The starting design is a helical minibinder of 65 residues, modelled against superoxide dismutase.

Target sequence: MDAATMEVHYSKHYKKYTDELNKAVKGTPQETQSIEDILGKLDLNNKALRNNGGGYYNHTFFWEVLSPGGAKAPAGALAEAINKDFGSFDAFKTQFTEAATKQFGSGWAWLVVDKSGKLVVGSTPNQDNPLMPGVGIAGKPVLGIDVWEHAYYLKYQNKRPDYITAFWNAINWDTVSKKYTAATAK

Starting binder: MSVVEKFKKEAKEKAPEYLEYFDESFFEDLEEKFGDKAGKSDEEKINVMSLVFNSKVSLEISLRQ

Folding the sequences together gives this model.
């Protein structure tokens, strides 16, 4: 079972969005492509595909990287890459938190493996993501945080800093490491 | 009462205006994700459920604009 197939099985509560996505690609070559391939070749003027495809990807991604279980910190190759590319985990955490805090308006902050294999931090507006061409940060995301205002509605009472703290405590670092390994595989 | 049932009750009390965005499949998926995870408190699980619940609300709002 590949990762895309498992993601579909665990994302049945997102069926509405896959139905809209399928409508948007019906009768085109994209009808048989993965969501990652579709977003990698996205025409940003196709708003239906951008919003539904981006939304589905981002929120499935978010569902996957959060868990009450798993490692509390990165380890192995991911930890080494964080140390190399940011200097330390704390420096990375500061940079990622700043991106999440400073994202103007609704959007997402990301940890991304770029084309050179380097970890970089950035943000995207709305439901854009780093797979999309021309959205400001490019590469394969391995961690992301939703900073739309409603992402911190229940429990956090619209207090973005408290929400970001809760996010750090909820990261499934095993999932992030698996995404990193996949992003750096050739 | 399972931890997901506790969370569902909390969501009904604190965010009733957004429950229309959810059906039983969301809570079934939460049971699958969290149901038997040993070694984690109900509070830790509910915190993560809140994060993913809120994220789905944000998605629905983003698509309605």

The binder's fourth helix lies along the target from Pro68 to Tyr17, passing His59 and Trp148. Its third helix covers target Lys12, His13 and Trp63, and the first two reach target Tyr153 and Leu154. All structures and binding effects here are computed, and none has been measured. Each step modifies the current lead, the best design so far, and is judged against it.

Binder Val48 rests on target Leu66, Ser67, Pro68 and Ala170, while binder Ser62 hydrogen-bonds to target Gln127 and touches Trp148. Do Val48→Tyr and Ser62→Met reduce affinity?

Prediction: Yes, greatly. Tyr48 loses target Ser67, and Met62 gives up the hydrogen bond and Trp148 while reaching Asn51. Either larger side chain could be responsible.

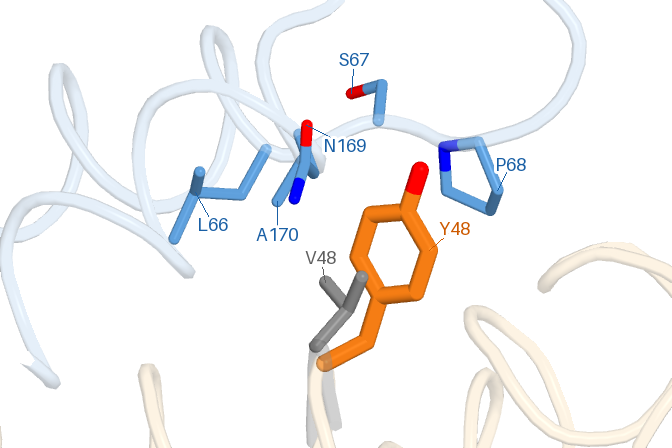
Val48→Tyr beside target Leu66, Ser67, Pro68 and Ala170, with the old side chain gray, the new one orange and target residues blue. In every panel, a dashed line is a polar contact in that particular model; only those that persist from model to model count as bonds in the text.

Binder Phe26 lies against target His13 and Trp63. Does Phe26→Tyr enhance binding?

Prediction: No, it reduces binding. The ring keeps both partners, but binder Asp29 loses target Trp63 and binder Lys40 loses target Pro68. The added hydroxyl may disturb the fit.

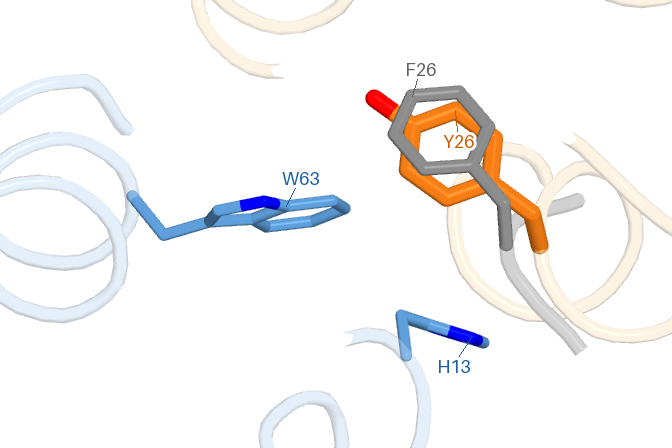
Phe26→Tyr with target His13 and Trp63.

Binder Lys33 hydrogen-bonds to the backbone of target Trp63, and binder Leu59 sits among target Tyr14, Tyr17, Gly55 and His59. How does a variant with Lys33→Ile and Leu59→Ile bind?

Prediction: More weakly than the current lead. Ile59 keeps the same neighbours, but Ile33 moves to target Met1, Met6 and His9, and binder residues 29 and 30 also leave target Trp63. Uncovering that ring may be the cost.

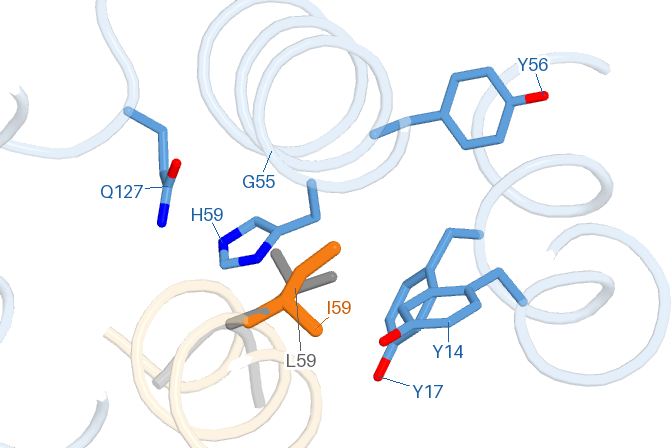
Leu59→Ile among target Tyr14, Tyr17, Gly55 and His59.

Binder Glu17 hydrogen-bonds to target Tyr153, and binder Leu30 leans on target Trp63. Is a variant with Glu17→Ser and Leu30→Met better, worse or the same?

Prediction: Worse. Ser17 finds no lasting partner, Met30 only grazes target Trp63, and binder Tyr18 lets go of target His150. Both sites seem to loosen.

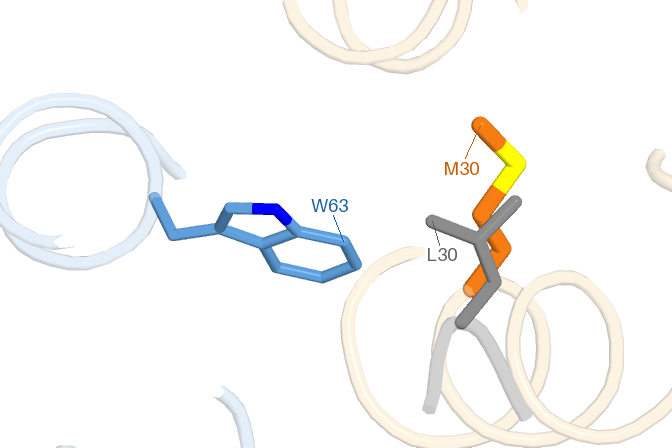
Leu30→Met next to target Trp63.

Binder Leu30 touches target Trp63, and binder Leu59 lies between target Tyr14, Tyr17 and His59. Do Leu30→Val and Leu59→Phe weaken or strengthen the grip?

Prediction: Neither, it is essentially unchanged. Val30 hardly reaches target Trp63, though binder Phe34 now does, and Phe59 adds target Tyr56. Gains and losses may cancel.

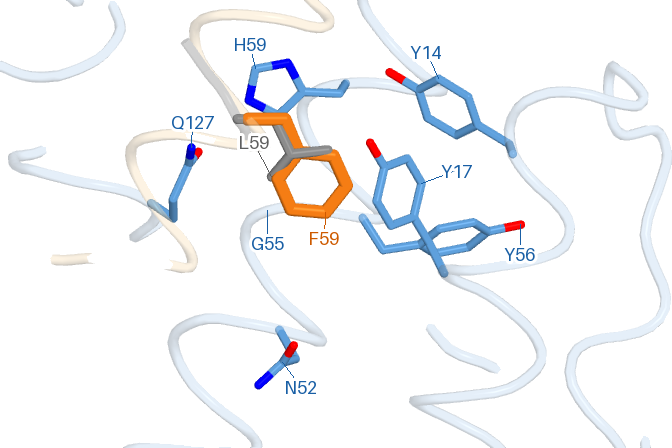
Leu59→Phe among target Tyr14, Tyr17, Tyr56 and His59.

Binder Asp29 forms a salt bridge with target Lys12 and hydrogen bonds with His13. Binder Ser55 hydrogen-bonds to target His59 and Asp146. Do Asp29→Phe and Ser55→Glu give better affinity?

Prediction: No, poorer affinity. Phe29 shifts to target Met6, His9 and Tyr10, and Glu55 puts a negative charge beside target Asp146. Repulsion is plausible, though neither substitution is tested alone.

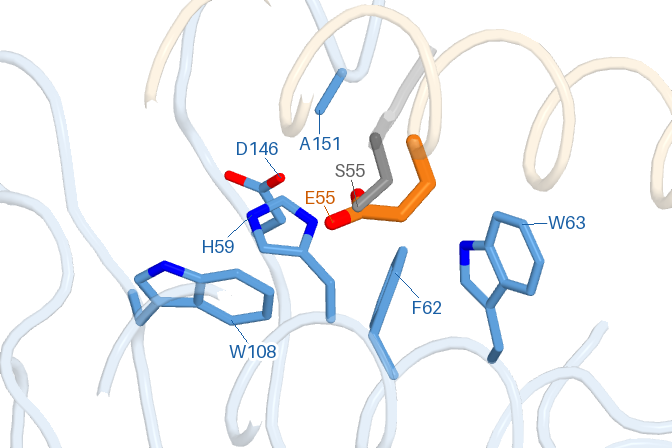
Ser55→Glu near target His59, Phe62, Trp63 and Asp146.

Binder Leu59 contacts target Tyr14, Tyr17, Gly55 and His59. Does Leu59→Tyr alone reduce affinity?

Prediction: No, it raises it, and this becomes the current lead. Tyr59 keeps those neighbours, adds target Tyr56 and hydrogen-bonds to its backbone. A ring probably suits this aromatic pocket, with the hydroxyl providing an anchor that phenylalanine lacks.

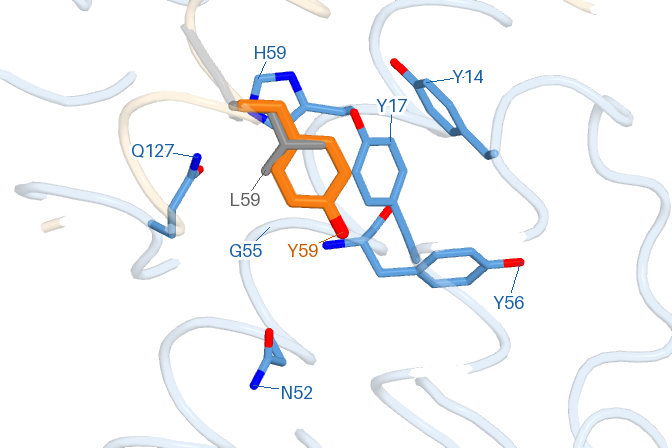
Leu59→Tyr among target Tyr14, Tyr17, Tyr56 and His59.

Binder Ser55 hydrogen-bonds to target His59 through both side chain and backbone, and touches Phe62. Does Ser55→Leu enhance binding?

Prediction: No, it reduces binding. Leu55 keeps only the backbone bond and presses against target Trp63 and Asp146 as well. Together with the glutamate result, this suggests a site for something small and polar.

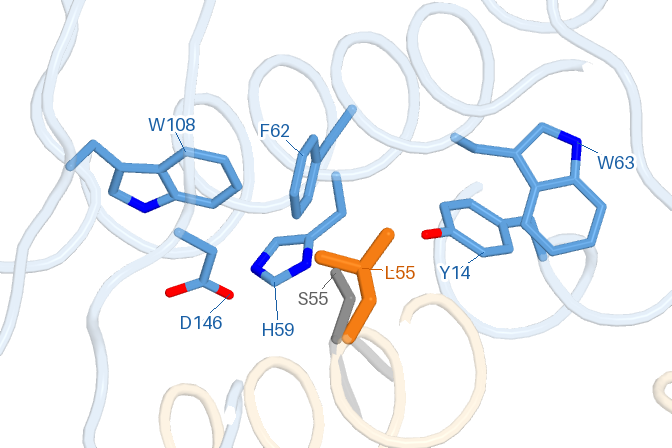
Ser55→Leu near target His59, Phe62, Trp63 and Asp146.

In the current lead, binder Asn47 hydrogen-bonds to target Lys155. How does the Asn47→Phe variant bind?

Prediction: Far more weakly. The ring meets target Lys155, Tyr156, Ala166 and Ala170 but cannot make the hydrogen bond. The third helix also loses contacts with target Lys12 and His13, so the added bulk may shift the whole binder.

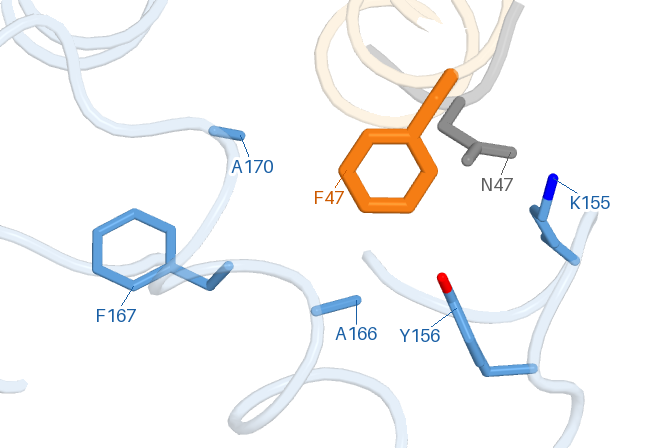
Asn47→Phe beside target Lys155, Tyr156, Ala166 and Ala170.

Binder Asp29 hydrogen-bonds to target Lys12 and His13, and binder Ser62 to target Asn51 and Gln127. Is a variant with Asp29→Glu and Ser62→Gln better, worse or the same?

Prediction: Much worse. Glu29 keeps a bond to target His13 but loses those to the target backbone, and Gln62 keeps Gln127 but loses Asn51. Either longer side chain may spoil a close fit.

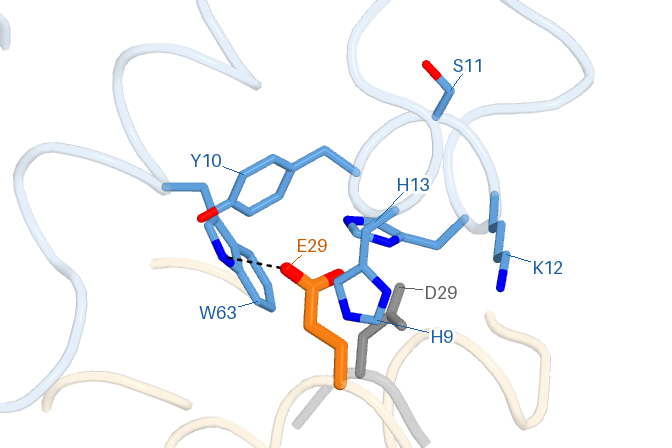
Asp29→Glu near target Lys12, His13 and Trp63.

Binder Val52 touches target Trp63. Does Val52→Met weaken or strengthen the grip?

Prediction: Neither, it stays about level, and the current lead stands. Met52 adds target Leu66 just as binder Val48 loses it, apparently an even trade.

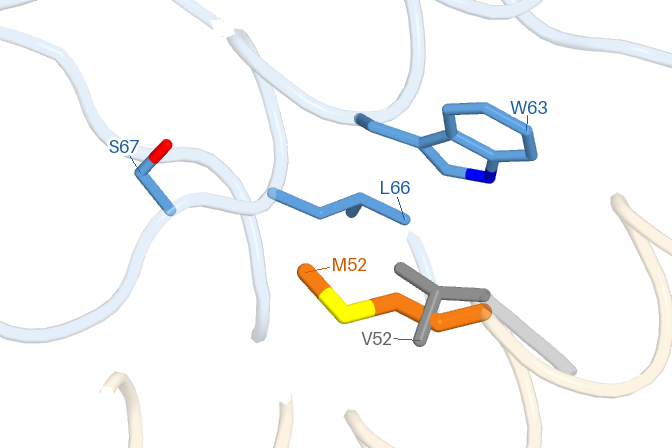
Val52→Met with target Trp63, Leu66 and Ser67.

Binder Leu30 rests on target Trp63, and binder Leu51 nestles against target Leu66, Tyr156 and Tyr163. Do Leu30→Phe and Leu51→Val give better affinity?

Prediction: No, far poorer affinity. Phe30 has no stable contact, and Val51 touches target Phe62 and Leu66 but neither tyrosine. Valine may be too short, although both substitutions give up hydrophobic contact.

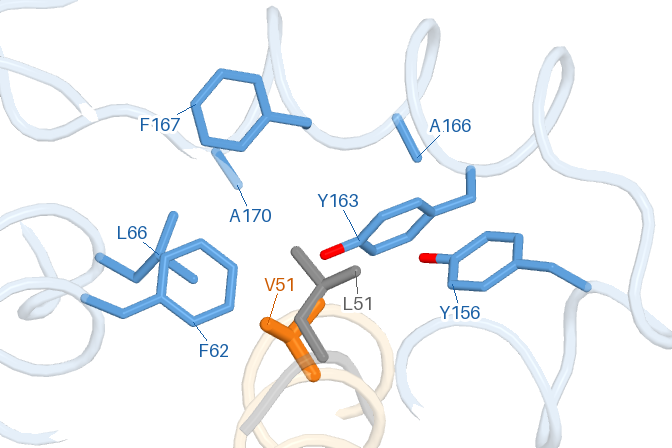
Leu51→Val among target Phe62, Leu66, Tyr156 and Tyr163.

Binder Lys14 only brushes target Tyr153 and Leu154, as binder Glu44 does target Pro68 and Gly69. Do Lys14→Leu and Glu44→Asp reduce affinity?

Prediction: No, they raise it, and both join the current lead. Leu14 settles on target Leu154, and Asp44 on target Pro68 and Gly69. Firmer contact at these edges probably helps, though each one's share is unknown.

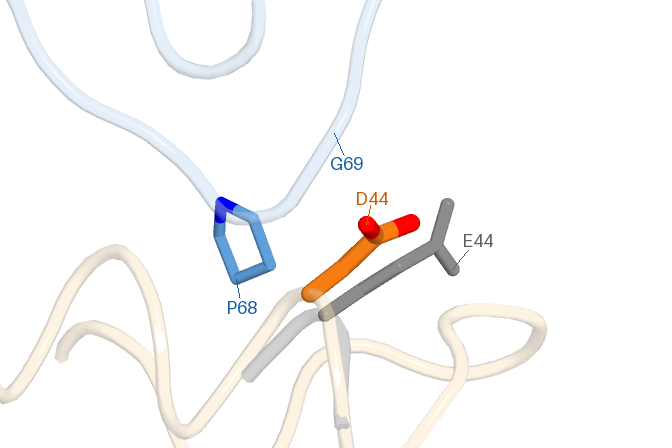
Glu44→Asp beside target Pro68 and Gly69.

Binder Lys33 now lies against target Trp63. Does Lys33→Arg enhance binding?

Prediction: No, it reduces binding. Arg33 leaves the tryptophan to touch target Pro68 and hydrogen-bond to the Leu66 backbone. The charge is unchanged, so its bulkier tip may be the difficulty.

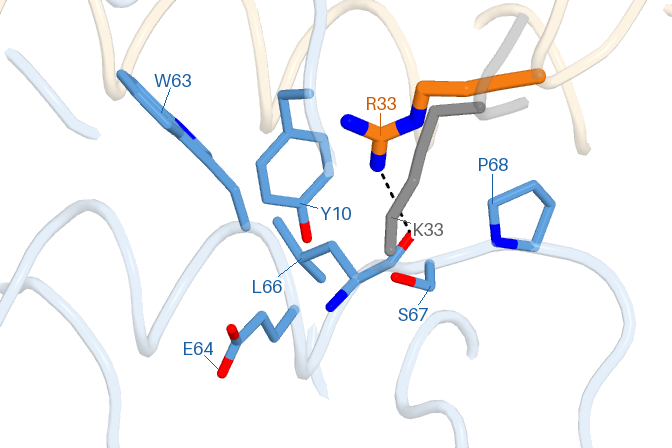
Lys33→Arg near target Trp63, Leu66 and Pro68.

Binder Tyr18 hydrogen-bonds to target His150 and touches Tyr153, while binder Lys33 rests on target Trp63. How does a variant with Tyr18→Leu and Lys33→Arg bind?

Prediction: More weakly than the current lead. Leu18 retains only target Tyr153, and Arg33 this time stays on target Trp63. Arginine alone is already unfavorable, so the cost of losing His150 is unclear.

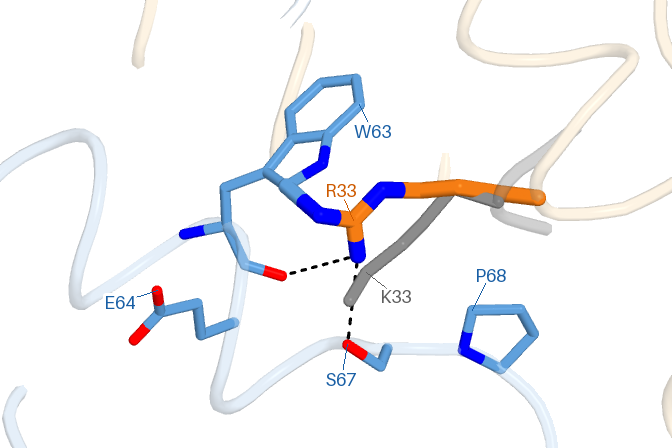
Lys33→Arg near target Trp63, Ser67 and Pro68.

Binder Phe26 still contacts target His13 and Trp63. In the current lead, is Phe26→Tyr better, worse or the same?

Prediction: Much worse. Its own partners again remain, while binder Phe34 loses target Trp63 and Ser67, and binder Asp44 loses target Pro68. The hydroxyl seems unwelcome, but the contacts do not explain so large a drop.

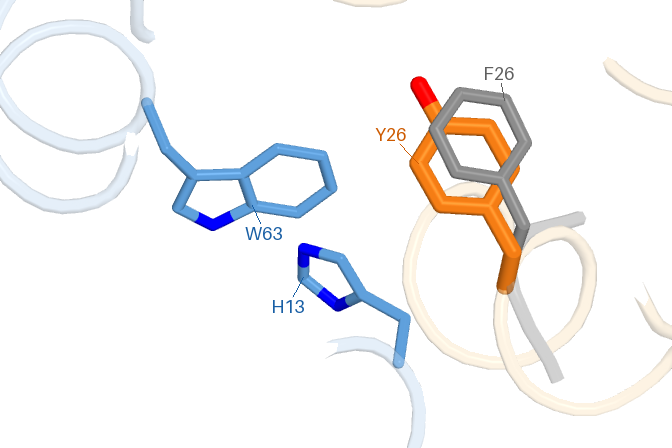
Phe26→Tyr with target His13 and Trp63.

Binder Lys33 touches target Trp63, and binder Asn47 now hydrogen-bonds to target Tyr156 and the Ala166 backbone. Do Lys33→Arg and Asn47→Asp weaken or strengthen the grip?

Prediction: They weaken it. Arg33 bonds to the target Trp63 backbone, and Asp47 swaps its hydrogen bonds for a salt bridge with target Lys155. That bridge does not rescue the arginine variant, and aspartate's own effect is uncertain.

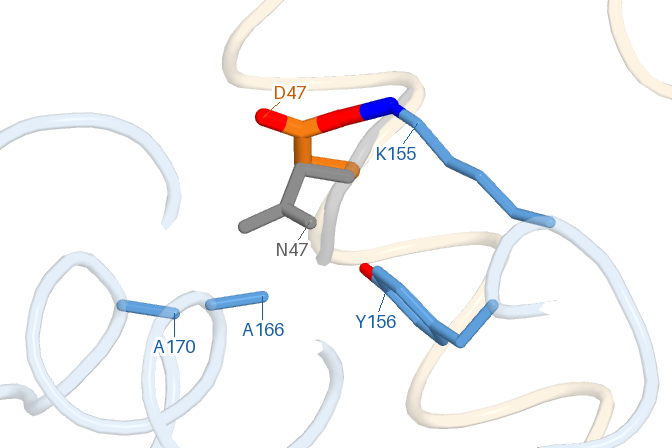
Asn47→Asp beside target Lys155, Tyr156 and Ala166.

Binder Asp29 hydrogen-bonds to target Ser11 and His13 and touches Trp63, while binder Lys56 hydrogen-bonds to target Tyr17. Do Asp29→Ala and Lys56→Gln give better affinity?

Prediction: Yes, better affinity, and both are kept. Ala29 touches only target Trp63, while Gln56 hydrogen-bonds to target His13, Tyr17 and Trp63. Its amide can both donate and accept, and may take over from the aspartate at His13, though the two effects cannot be separated.

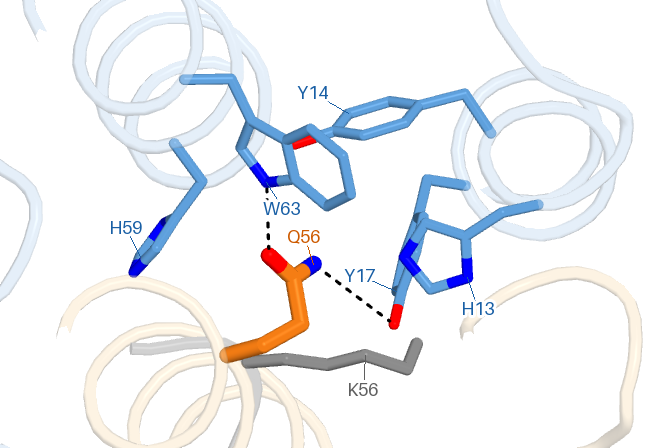
Lys56→Gln among target His13, Tyr17 and Trp63.

That design is the best overall, carrying Lys14→Leu, Asp29→Ala, Glu44→Asp, Lys56→Gln and Leu59→Tyr. It is predicted to bind far better than the start, with a confidently modelled interface.

Final binder: MSVVEKFKKEAKELAPEYLEYFDESFFEALEEKFGDKAGKSDEDKINVMSLVFNSQVSYEISLRQ

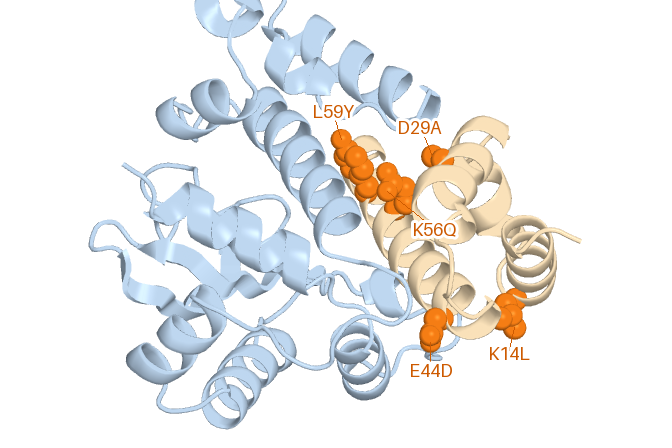
The final complex, with the target pale blue, the binder pale orange and side chains that differ from the start as orange spheres.

The predictions favor a fourth helix that matches each patch it crosses. Binder position 59 does best as tyrosine, bonded to the target Tyr56 backbone, the only gain traced to a single substitution. Position 55 prefers a small polar side chain beside target His59 and Asp146, and position 47 prefers asparagine to a bulky ring. Paired substitutions suggest keeping serine at 62 and leucine at 51, and placing glutamine at 56 with alanine at 29.

Around target Trp63, the models favor binder Phe26, Leu30 and Lys33, with valine or methionine at 52. At the edges, they favor binder Leu14 on target Leu154 together with binder Asp44 on target Pro68. They argue against tyrosine at 26, arginine at 33, phenylalanine at 47 and leucine at 55, and less certainly against a negative charge at 55 or larger side chains at 29, 48 and 62.